# Reading the interface of a minibinder against CcmA, swap by swap

The target is cell shape determination protein CcmA from Hyphomicrobiaceae, possibly just one domain of it.

Target: MREQAFYISADVRIGGSVITDNDVVVAGAVEGRITCRNLRIEPGAVITGDLIADEVDLAGIVRGNVFAHVLYLRSSCQVFGDIFHE

Starting binder, 83 residues: SKLWMEISPKSRKKLEKFAKKNEELFVKIAKEVEKIMKGSKGSFEGLSEFMKLMEKRLEGVKDEELINLFHIYLMVKASEQLQ

Backbone model:
């Protein structure tokens, strides 16, 4: 009944493409593309690649492009790439 | 498309202890995850089913860090089998 977010903890580094219709939370590192429903990037997280989601809540570092319908940029975030939103 | 992961030695040891204590459960879950991942070849389209399975099979496990590590470990292992 309850949908659970896919959580990538701080001591984890994942590579590859993450494609899901679930929510994703990143506290660690991802090398590759993330496509999901709601995406939260916690402080200290590092993403190398593109983010595609309905909503992105960004407090960490992204090296790549962000594609979101709704984007929340927290004061701690750093984006090295382009942001595309509606 | 290929998933890989790196985790700390501390977290790896924690996962190994859990797997040893729960070998029968681990084998059963691994078989179910493999089936879900084959149906979703090359993506995590079966992630919702995987997450529901994990919640059900790990009911009563209170260590959220361990649960999260186990989820990631199983997803990576399943993707290695999809070659």
């Amino acid at each position: 009944m309850r949908e659970q977010a896919f959580y990538i903890s701080a001591d984890v580094r994942i590579g590859g493409s993450v494609i899901t219709d679930n929510d994703v939370v990143v506290a660690g590192a991802v090398e590759g593309r993330i496509t999901c429903r709601n995406l939260r990037i916690e402080p200290g997280a590092v993403i190398t690649g593109d983010l595609i989601a309905d909503e992105v809540d960004l407090a960490g570092i992204v090296r790549g492009n962000v594609f979101a319908h709704v984007l929340y940029l927290r004061s701690s975030c750093q984006v090295f790439g382009d942001i595309f939103h509606e | 498309s290929k998933l890989w992961m790196e985790i700390s030695p501390k977290s790896r040891k924690k996962l190994e202890k859990f797997a040893k204590k729960n070998e029968e459960l681990f084998v059963k879950i691994a078989k179910e995850v493999e089936k879900i991942m084959k149906g979703s070849k090359g993506s995590f389209e079966g992630l919702s089913e995987f997450m529901k399975l994990m919640e059900k099979r790990l009911e009563g496990v209170k260590d959220e860090e361990l649960i999260n590590l186990f989820h990631i470990y199983l997803m990576v292992k399943a993707s290695e089998q999809l070659q």

The site runs mostly along the target's N-terminal strands and loops. It offers hydrophobic side chains such as Phe6, Ile8, Val12, Ile14 and Val18, with charged ones such as Glu3, Asp11, Arg13 and Asp21 nearby. The binder's first strand pairs with the target's backbone at Arg13 and Gly15, while its third and fourth helices cover the area around target Phe6.

All structures and binding effects here are inferred by computation, and none has been observed in an experiment. Each variant is made from the best design so far and compared with it.

## 1. I7L

Binder Ile7, on the first strand, rests against target Val12. The I7L form is predicted to perform worse than the starting design, and it is dropped.

The variant has no reliable modelled placement on the target, so there are no new contacts to read. Leucine branches farther from the backbone and generally favors strands less, which may matter in this starting background.

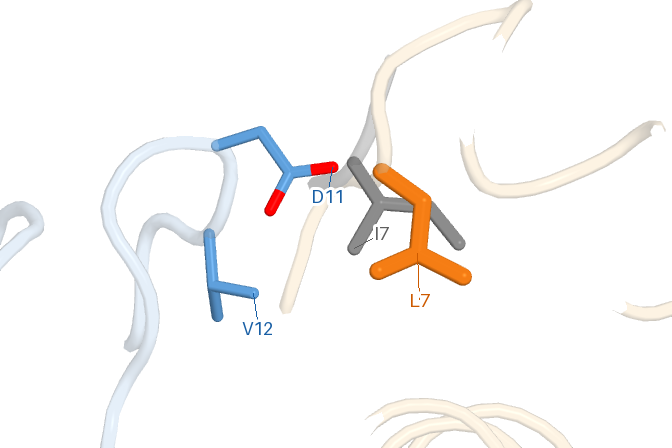
I7L beside target Asp11 and Val12, with the old side chain gray, the new one orange and target residues blue, as in all the close-ups. In every panel, a dashed line is a polar contact in that particular model; only those that persist from model to model count as bonds in the text.

## 2. E6L and E45K

Binder Glu6 lies against target Arg13 and shares a backbone hydrogen bond with it. Binder Glu45, in the third helix, only grazes target Ile19. With both swaps, predicted affinity falls, and neither is kept.

How this variant docks is uncertain. Removing a negative charge beside an arginine is a plausible cost, but the charge reversal at position 45 could also contribute.

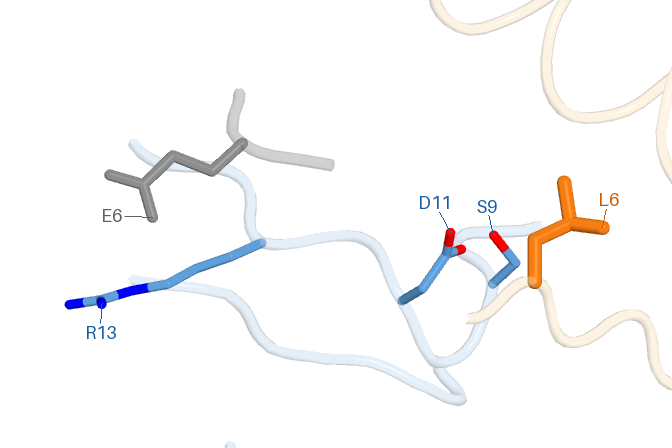
E6L near target Ser9, Asp11 and Arg13, with the variant overlaid on the earlier design's pose.

## 3. N68E and I72A

In the binder's fourth helix, Asn68 touches target Tyr7, and Ile72 nestles among target Phe6, Ile8 and Val12. Where these swaps are made, modelled affinity slips, so both are discarded.

No dependable binding geometry emerges. Alanine would leave a hydrophobic patch underfilled, and glutamate adds negative charge not far from target Asp11. Either could be responsible.

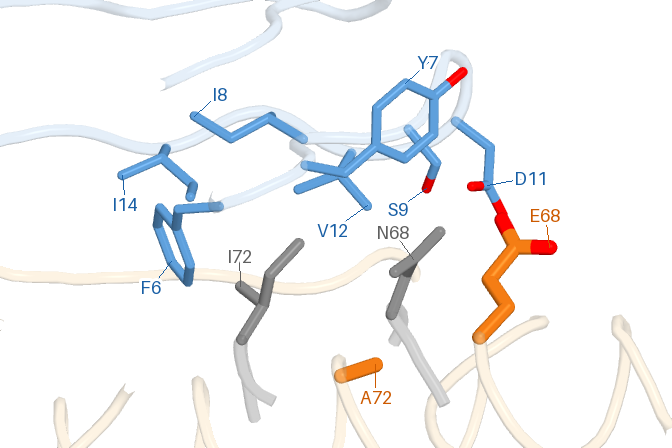
I72A and N68E overlaid on the earlier design's pose, near target Phe6, Tyr7, Ile8, Asp11 and Val12.

## 4. S48K

Binder Ser48, in the third helix, hydrogen bonds to target Asn22. For S48K, we'd expect weaker binding than the starting design's, which stays in place.

The variant's position on the target is unresolved. A long, flexible lysine may fail to replace serine's short hydrogen bond in this background, though no contacts are available to confirm that.

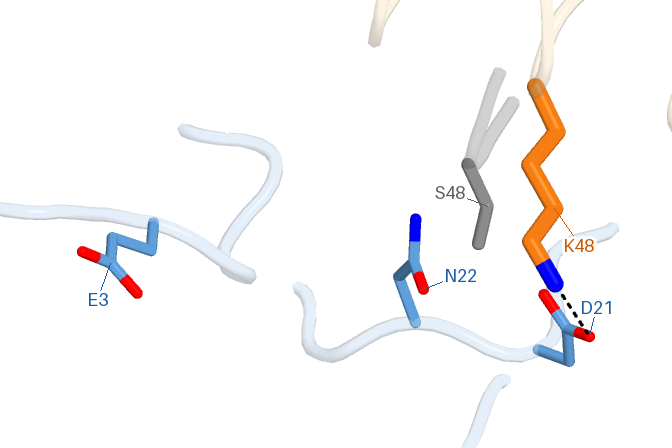
S48K with target Glu3, Asp21 and Asn22.

## 5. E45T

This swap shortens and neutralizes binder Glu45, which just brushes target Ile19. Predicted affinity comes out about even, and the swap is not adopted.

A peripheral position could reasonably tolerate threonine, but the modelled complex is too uncertain to say what the new residue touches.

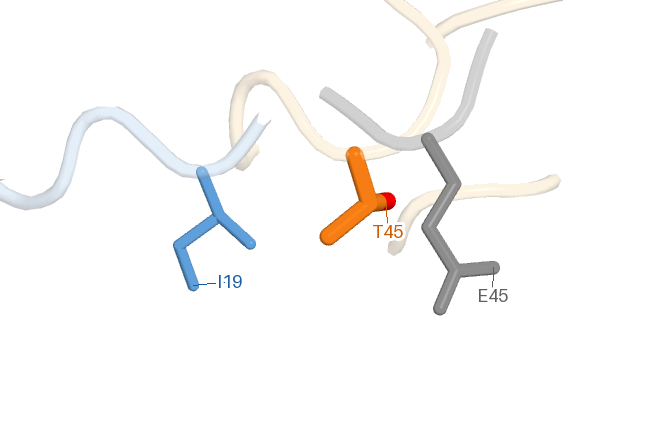
E45T next to target Ile19.

## 6. W4V and S48K

Binder Trp4 spreads across target Arg13, Ile14, Gly15 and Glu31, and its backbone hydrogen bonds to Gly15. Binder Ser48 bonds to target Asn22. Should the binder carry both swaps, its affinity is predicted to fall, so we leave them behind.

Again there is no trustworthy docked structure. Valine offers much less surface than tryptophan, but S48K alone already fares worse on this background, so W4V cannot be singled out.

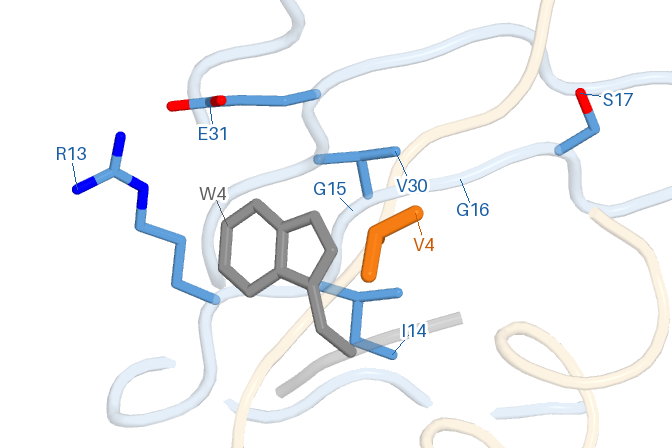
W4V near target Arg13, Ile14, Gly15 and Glu31, with the variant overlaid on the earlier design's pose.

## 7. E65H

Binder Glu65, in the fourth helix, puts a negative charge close to target Asp11. The E65H form is predicted to outperform the starting design and becomes the best design so far.

His65 hydrogen bonds to target Ser9 and Asp11, although binder Ser8 loses some packing against Asp11. The likely benefit is that a repulsion between carboxylates gives way to a compatible polar contact.

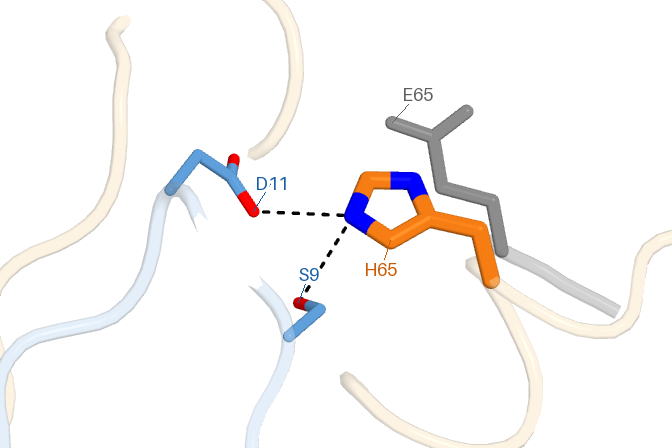
E65H facing target Ser9 and Asp11.

## 8. K52R

Binder Lys52, in the third helix, leans on target Gln4. With K52R, computed affinity holds steady, and the lysine stays.

Arg52 touches target Met1 instead. The charge is conserved and one contact near the target's terminus is traded for another, which probably explains the indifference.

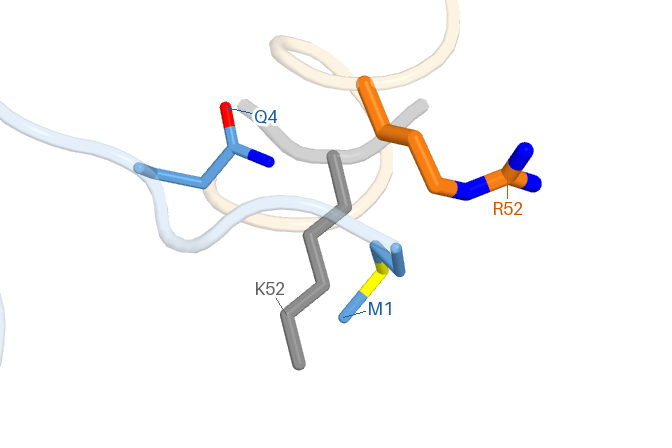
K52R with target Met1 and Gln4.

## 9. F44I and E64Q

Binder Phe44, in the third helix, sits against target Ile19 and Thr20 and makes a backbone hydrogen bond to Ile19. Binder Glu64, in the fourth, has no persistent target contact. With both swaps, predicted affinity is preserved, and neither is carried forward.

Ile44 contacts target Asp21 instead, while Gln64 remains unengaged. Binder Ser8 gains packing and a backbone hydrogen bond with target Asp11, so gains and losses may cancel.

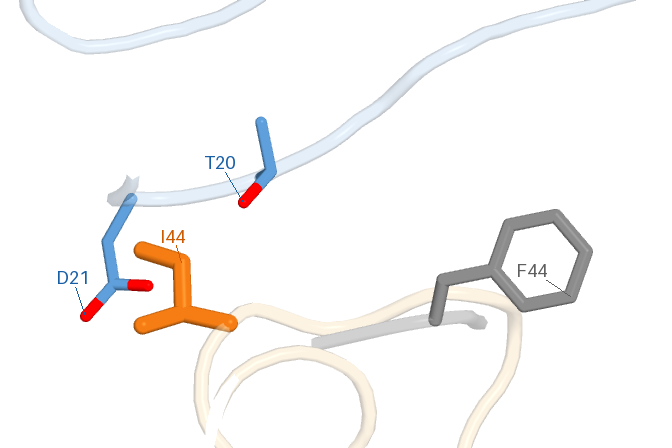
F44I near target Thr20 and Asp21, with the old binder overlaid on the new pose.

## 10. L3R

Binder Leu3, in the loop before the first strand, lies over target Gly16 and Ser17. We'd expect L3R to bind more weakly than the best design so far, so leucine remains.

The variant cannot be placed with confidence. Leucine may suit this spot because it covers small, uncharged residues, whereas arginine brings a charge that is costly to bury without a partner.

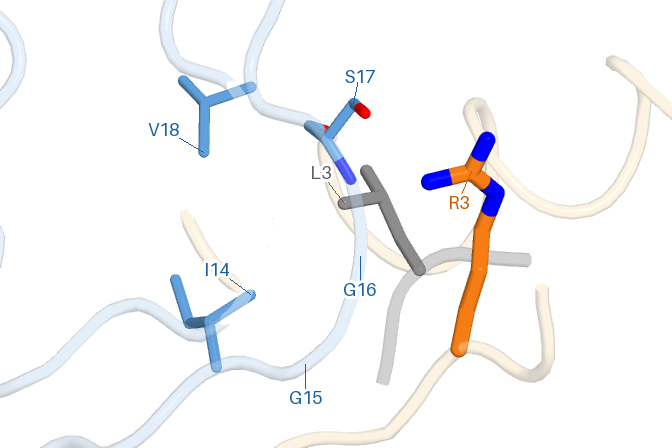
L3R along target Ile14 through Val18.

## 11. F50M and E55N

Both positions are in the binder's third helix. Phe50 makes no lasting target contact, and Glu55 skims target Arg2 and Gln4. The variant's predicted affinity comes out ahead, and both swaps are carried forward.

Asn55 hydrogen bonds to target Gln4, while Met50 stays off the interface. Binder Ser8 also gains packing and a backbone hydrogen bond with target Asp11. Pairing the two amide side chains is an appealing explanation, but an indirect effect from Met50 is possible too.

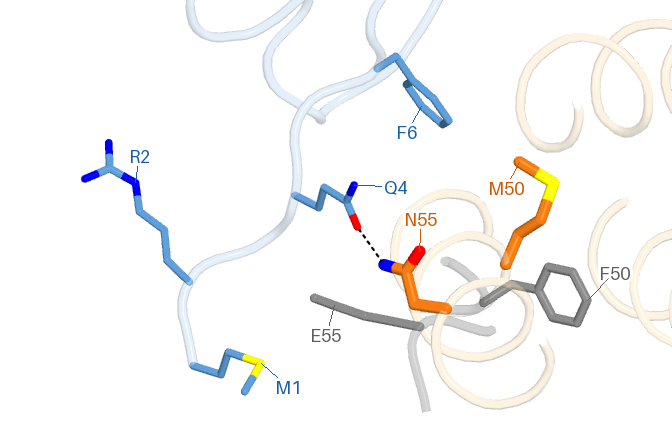
E55N and F50M, with target Met1, Arg2, Gln4 and Phe6.

## 12. F26M

Binder Phe26 belongs to the second helix and has no regular contact with the target. Should the binder carry F26M, its predicted affinity rises by a large margin, making this the best design so far.

Met26 does not reach the target either, but binder Lys52 gains a salt bridge with target Glu3. Flexible methionine may let the helices settle differently. That is conjecture, and the contacts do not clearly explain so large an effect.

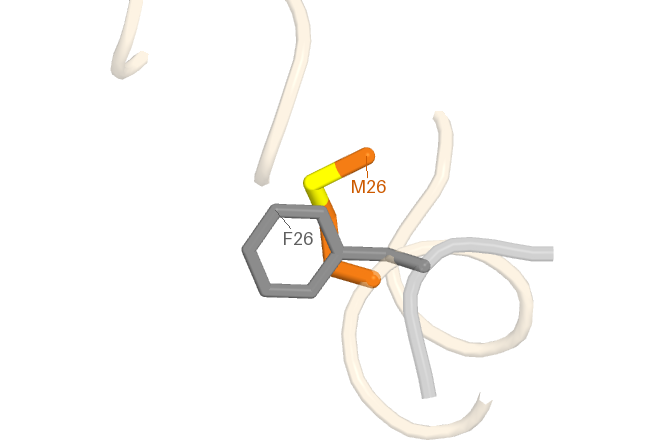
F26M, with no target residue close enough to be drawn.

## 13. I7M and H65N

Binder Ile7 rests on target Val12, and binder His65 hydrogen bonds to target Asp11. The doubly swapped form is predicted to perform far worse than the best design so far and is set aside.

Met7 only grazes target Asp11 and Val12, and Asn65 merely brushes target Ser9. Asparagine may be too short to reach Asp11, and methionine may sit less snugly on the strand. We cannot divide the loss between them.

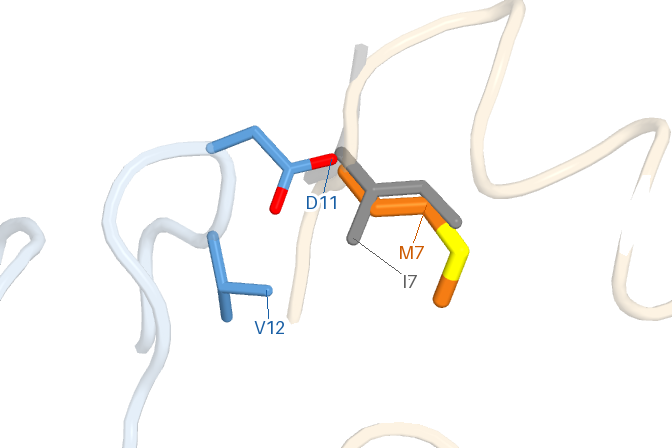
I7M beside target Asp11 and Val12.

## 14. S11R

Binder Ser11, in the first helix, hydrogen bonds to target Asp11. With S11R, modelled affinity falls sharply, so serine is retained.

Arg11 does form a salt bridge with target Asp11, lies against it and hydrogen bonds to target Ser9. Binder Met5 also gains contact with target Val12. However, the hydrogen bonds from binder His65 to target Asp11 and binder Asn55 to target Gln4 disappear, as does binder Glu6's packing against target Arg13. The bulky arginine probably shifts the interface, costing more than its salt bridge repays.

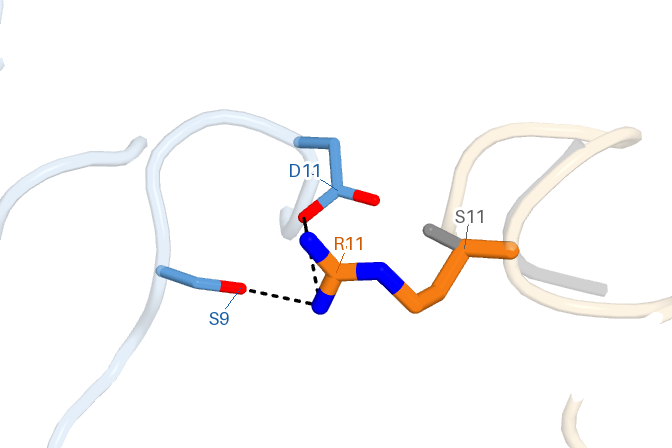
S11R with target Ser9 and Asp11.

## 15. S48K

This swap returns on a background containing E65H, F50M, E55N and F26M, where binder Ser48 hydrogen bonds to target Glu3. Here predicted affinity climbs, and the swap is kept.

Lys48 lies against target Glu3 and forms salt bridges with Glu3 and Asp21. Binder Leu3 gains contact with target Ser17, binder Met5 with target Val12, and binder Asn68 bonds to the backbone of target Tyr7. Meanwhile, binder Ile7 loosens from target Val12, and binder Ser8 gives up packing and a hydrogen bond at target Asp11.

Why the contrast with variant 4? Serine's partner then was target Asn22. The intervening swaps may have brought position 48 within better reach of the acidic residues.

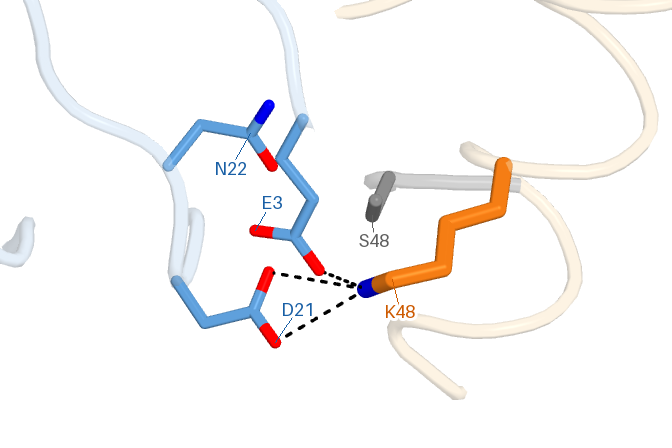
S48K with target Glu3, Asp21 and Asn22.

## 16. W4R

Binder Trp4 still covers target Arg13, Ile14, Gly15 and Glu31, with its backbone bonded to Gly15. For W4R, we'd expect binding on par with the best design so far, and tryptophan stays.

Arg4 keeps the backbone bond but loses the packing. Binder Glu6 loses its salt bridge to target Arg13, while binder Ser79 gains contact with target Ile19. This suggests that the strand pairing can hold without the aromatic ring, at least in this background.

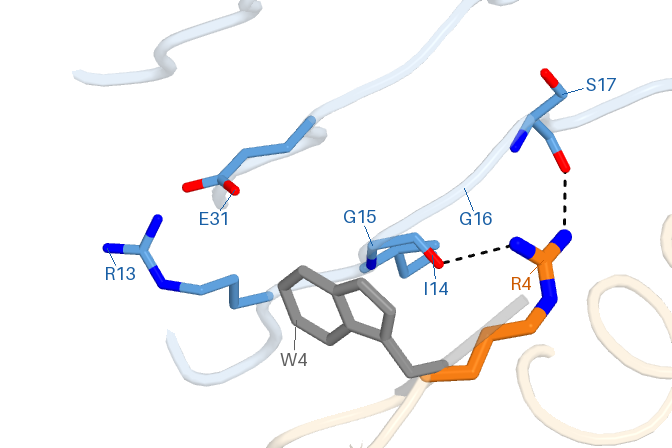
W4R near target Arg13, Ile14, Gly15 and Glu31.

## 17. I7L

Binder Ile7 now only skims target Asp11 and Val12. The predicted affinity of I7L comes out even with the best design so far, and the swap is not adopted.

Leu7 makes the same light contacts, while binder Ser8 and Ser11 gain packing against target Asp11. In variant 1, isoleucine sat firmly on target Val12, so its shape probably mattered more there.

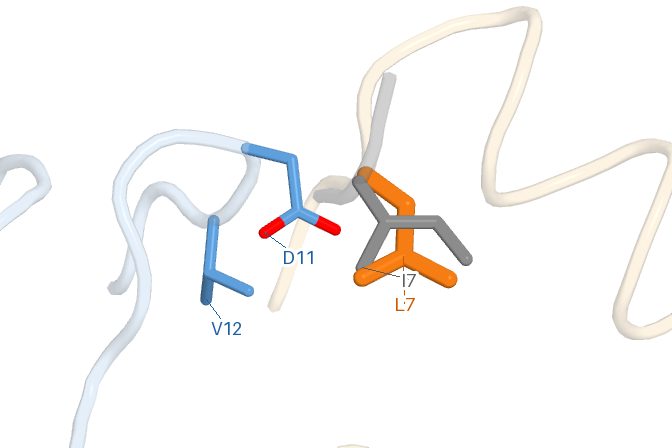
I7L with target Asp11 and Val12.

## What this target wants from a binder

The best design overall is variant 15, carrying F26M, S48K, F50M, E55N and E65H. It is predicted to bind far better than the start, with a confidently modelled interface.

Final binder: SKLWMEISPKSRKKLEKFAKKNEELMVKIAKEVEKIMKGSKGSFEGLKEMMKLMNKRLEGVKDEHLINLFHIYLMVKASEQLQ

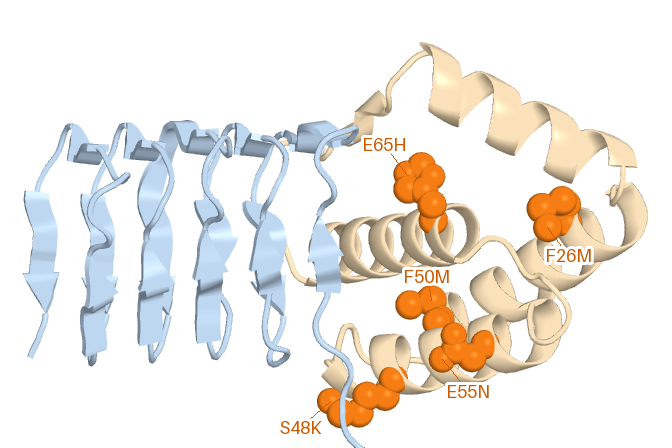
The whole final complex, with the target pale blue, the binder pale orange and side chains that differ from the start as orange spheres.

The predictions favor a paired strand alongside hydrophobic helix faces. Binder Trp4, Glu6 and Ser8 make backbone hydrogen bonds to target Gly15, Arg13 and Asp11, respectively. Glu6 adds a salt bridge to Arg13, and position 4 tolerates arginine. Binder Leu47, Met51, His71 and Met75 surround target Phe6, while binder Phe44, Ile72, Val76 and Leu82 extend the cover over target Tyr7, Val12, Ile14 and Ile19. Most of these helix positions were never varied alone, so their support is structural.

Around target Asp11, the predictions favor a small hydrogen bonding side chain at binder position 11 and histidine at 65. Lysine at 48 suits target Glu3 and Asp21, but is favored only with the earlier swaps in place. Methionine at 26 helps from outside the interface, and Met50 and Asn55 are supported as a pair.

They argue against glutamate at binder position 65 and arginine at 3 or 11. The combinations E6L with E45K, N68E with I72A, and I7M with H65N are also disfavored. Above all, they favor charged contacts that fit the surrounding interface over a salt bridge that displaces its neighbors.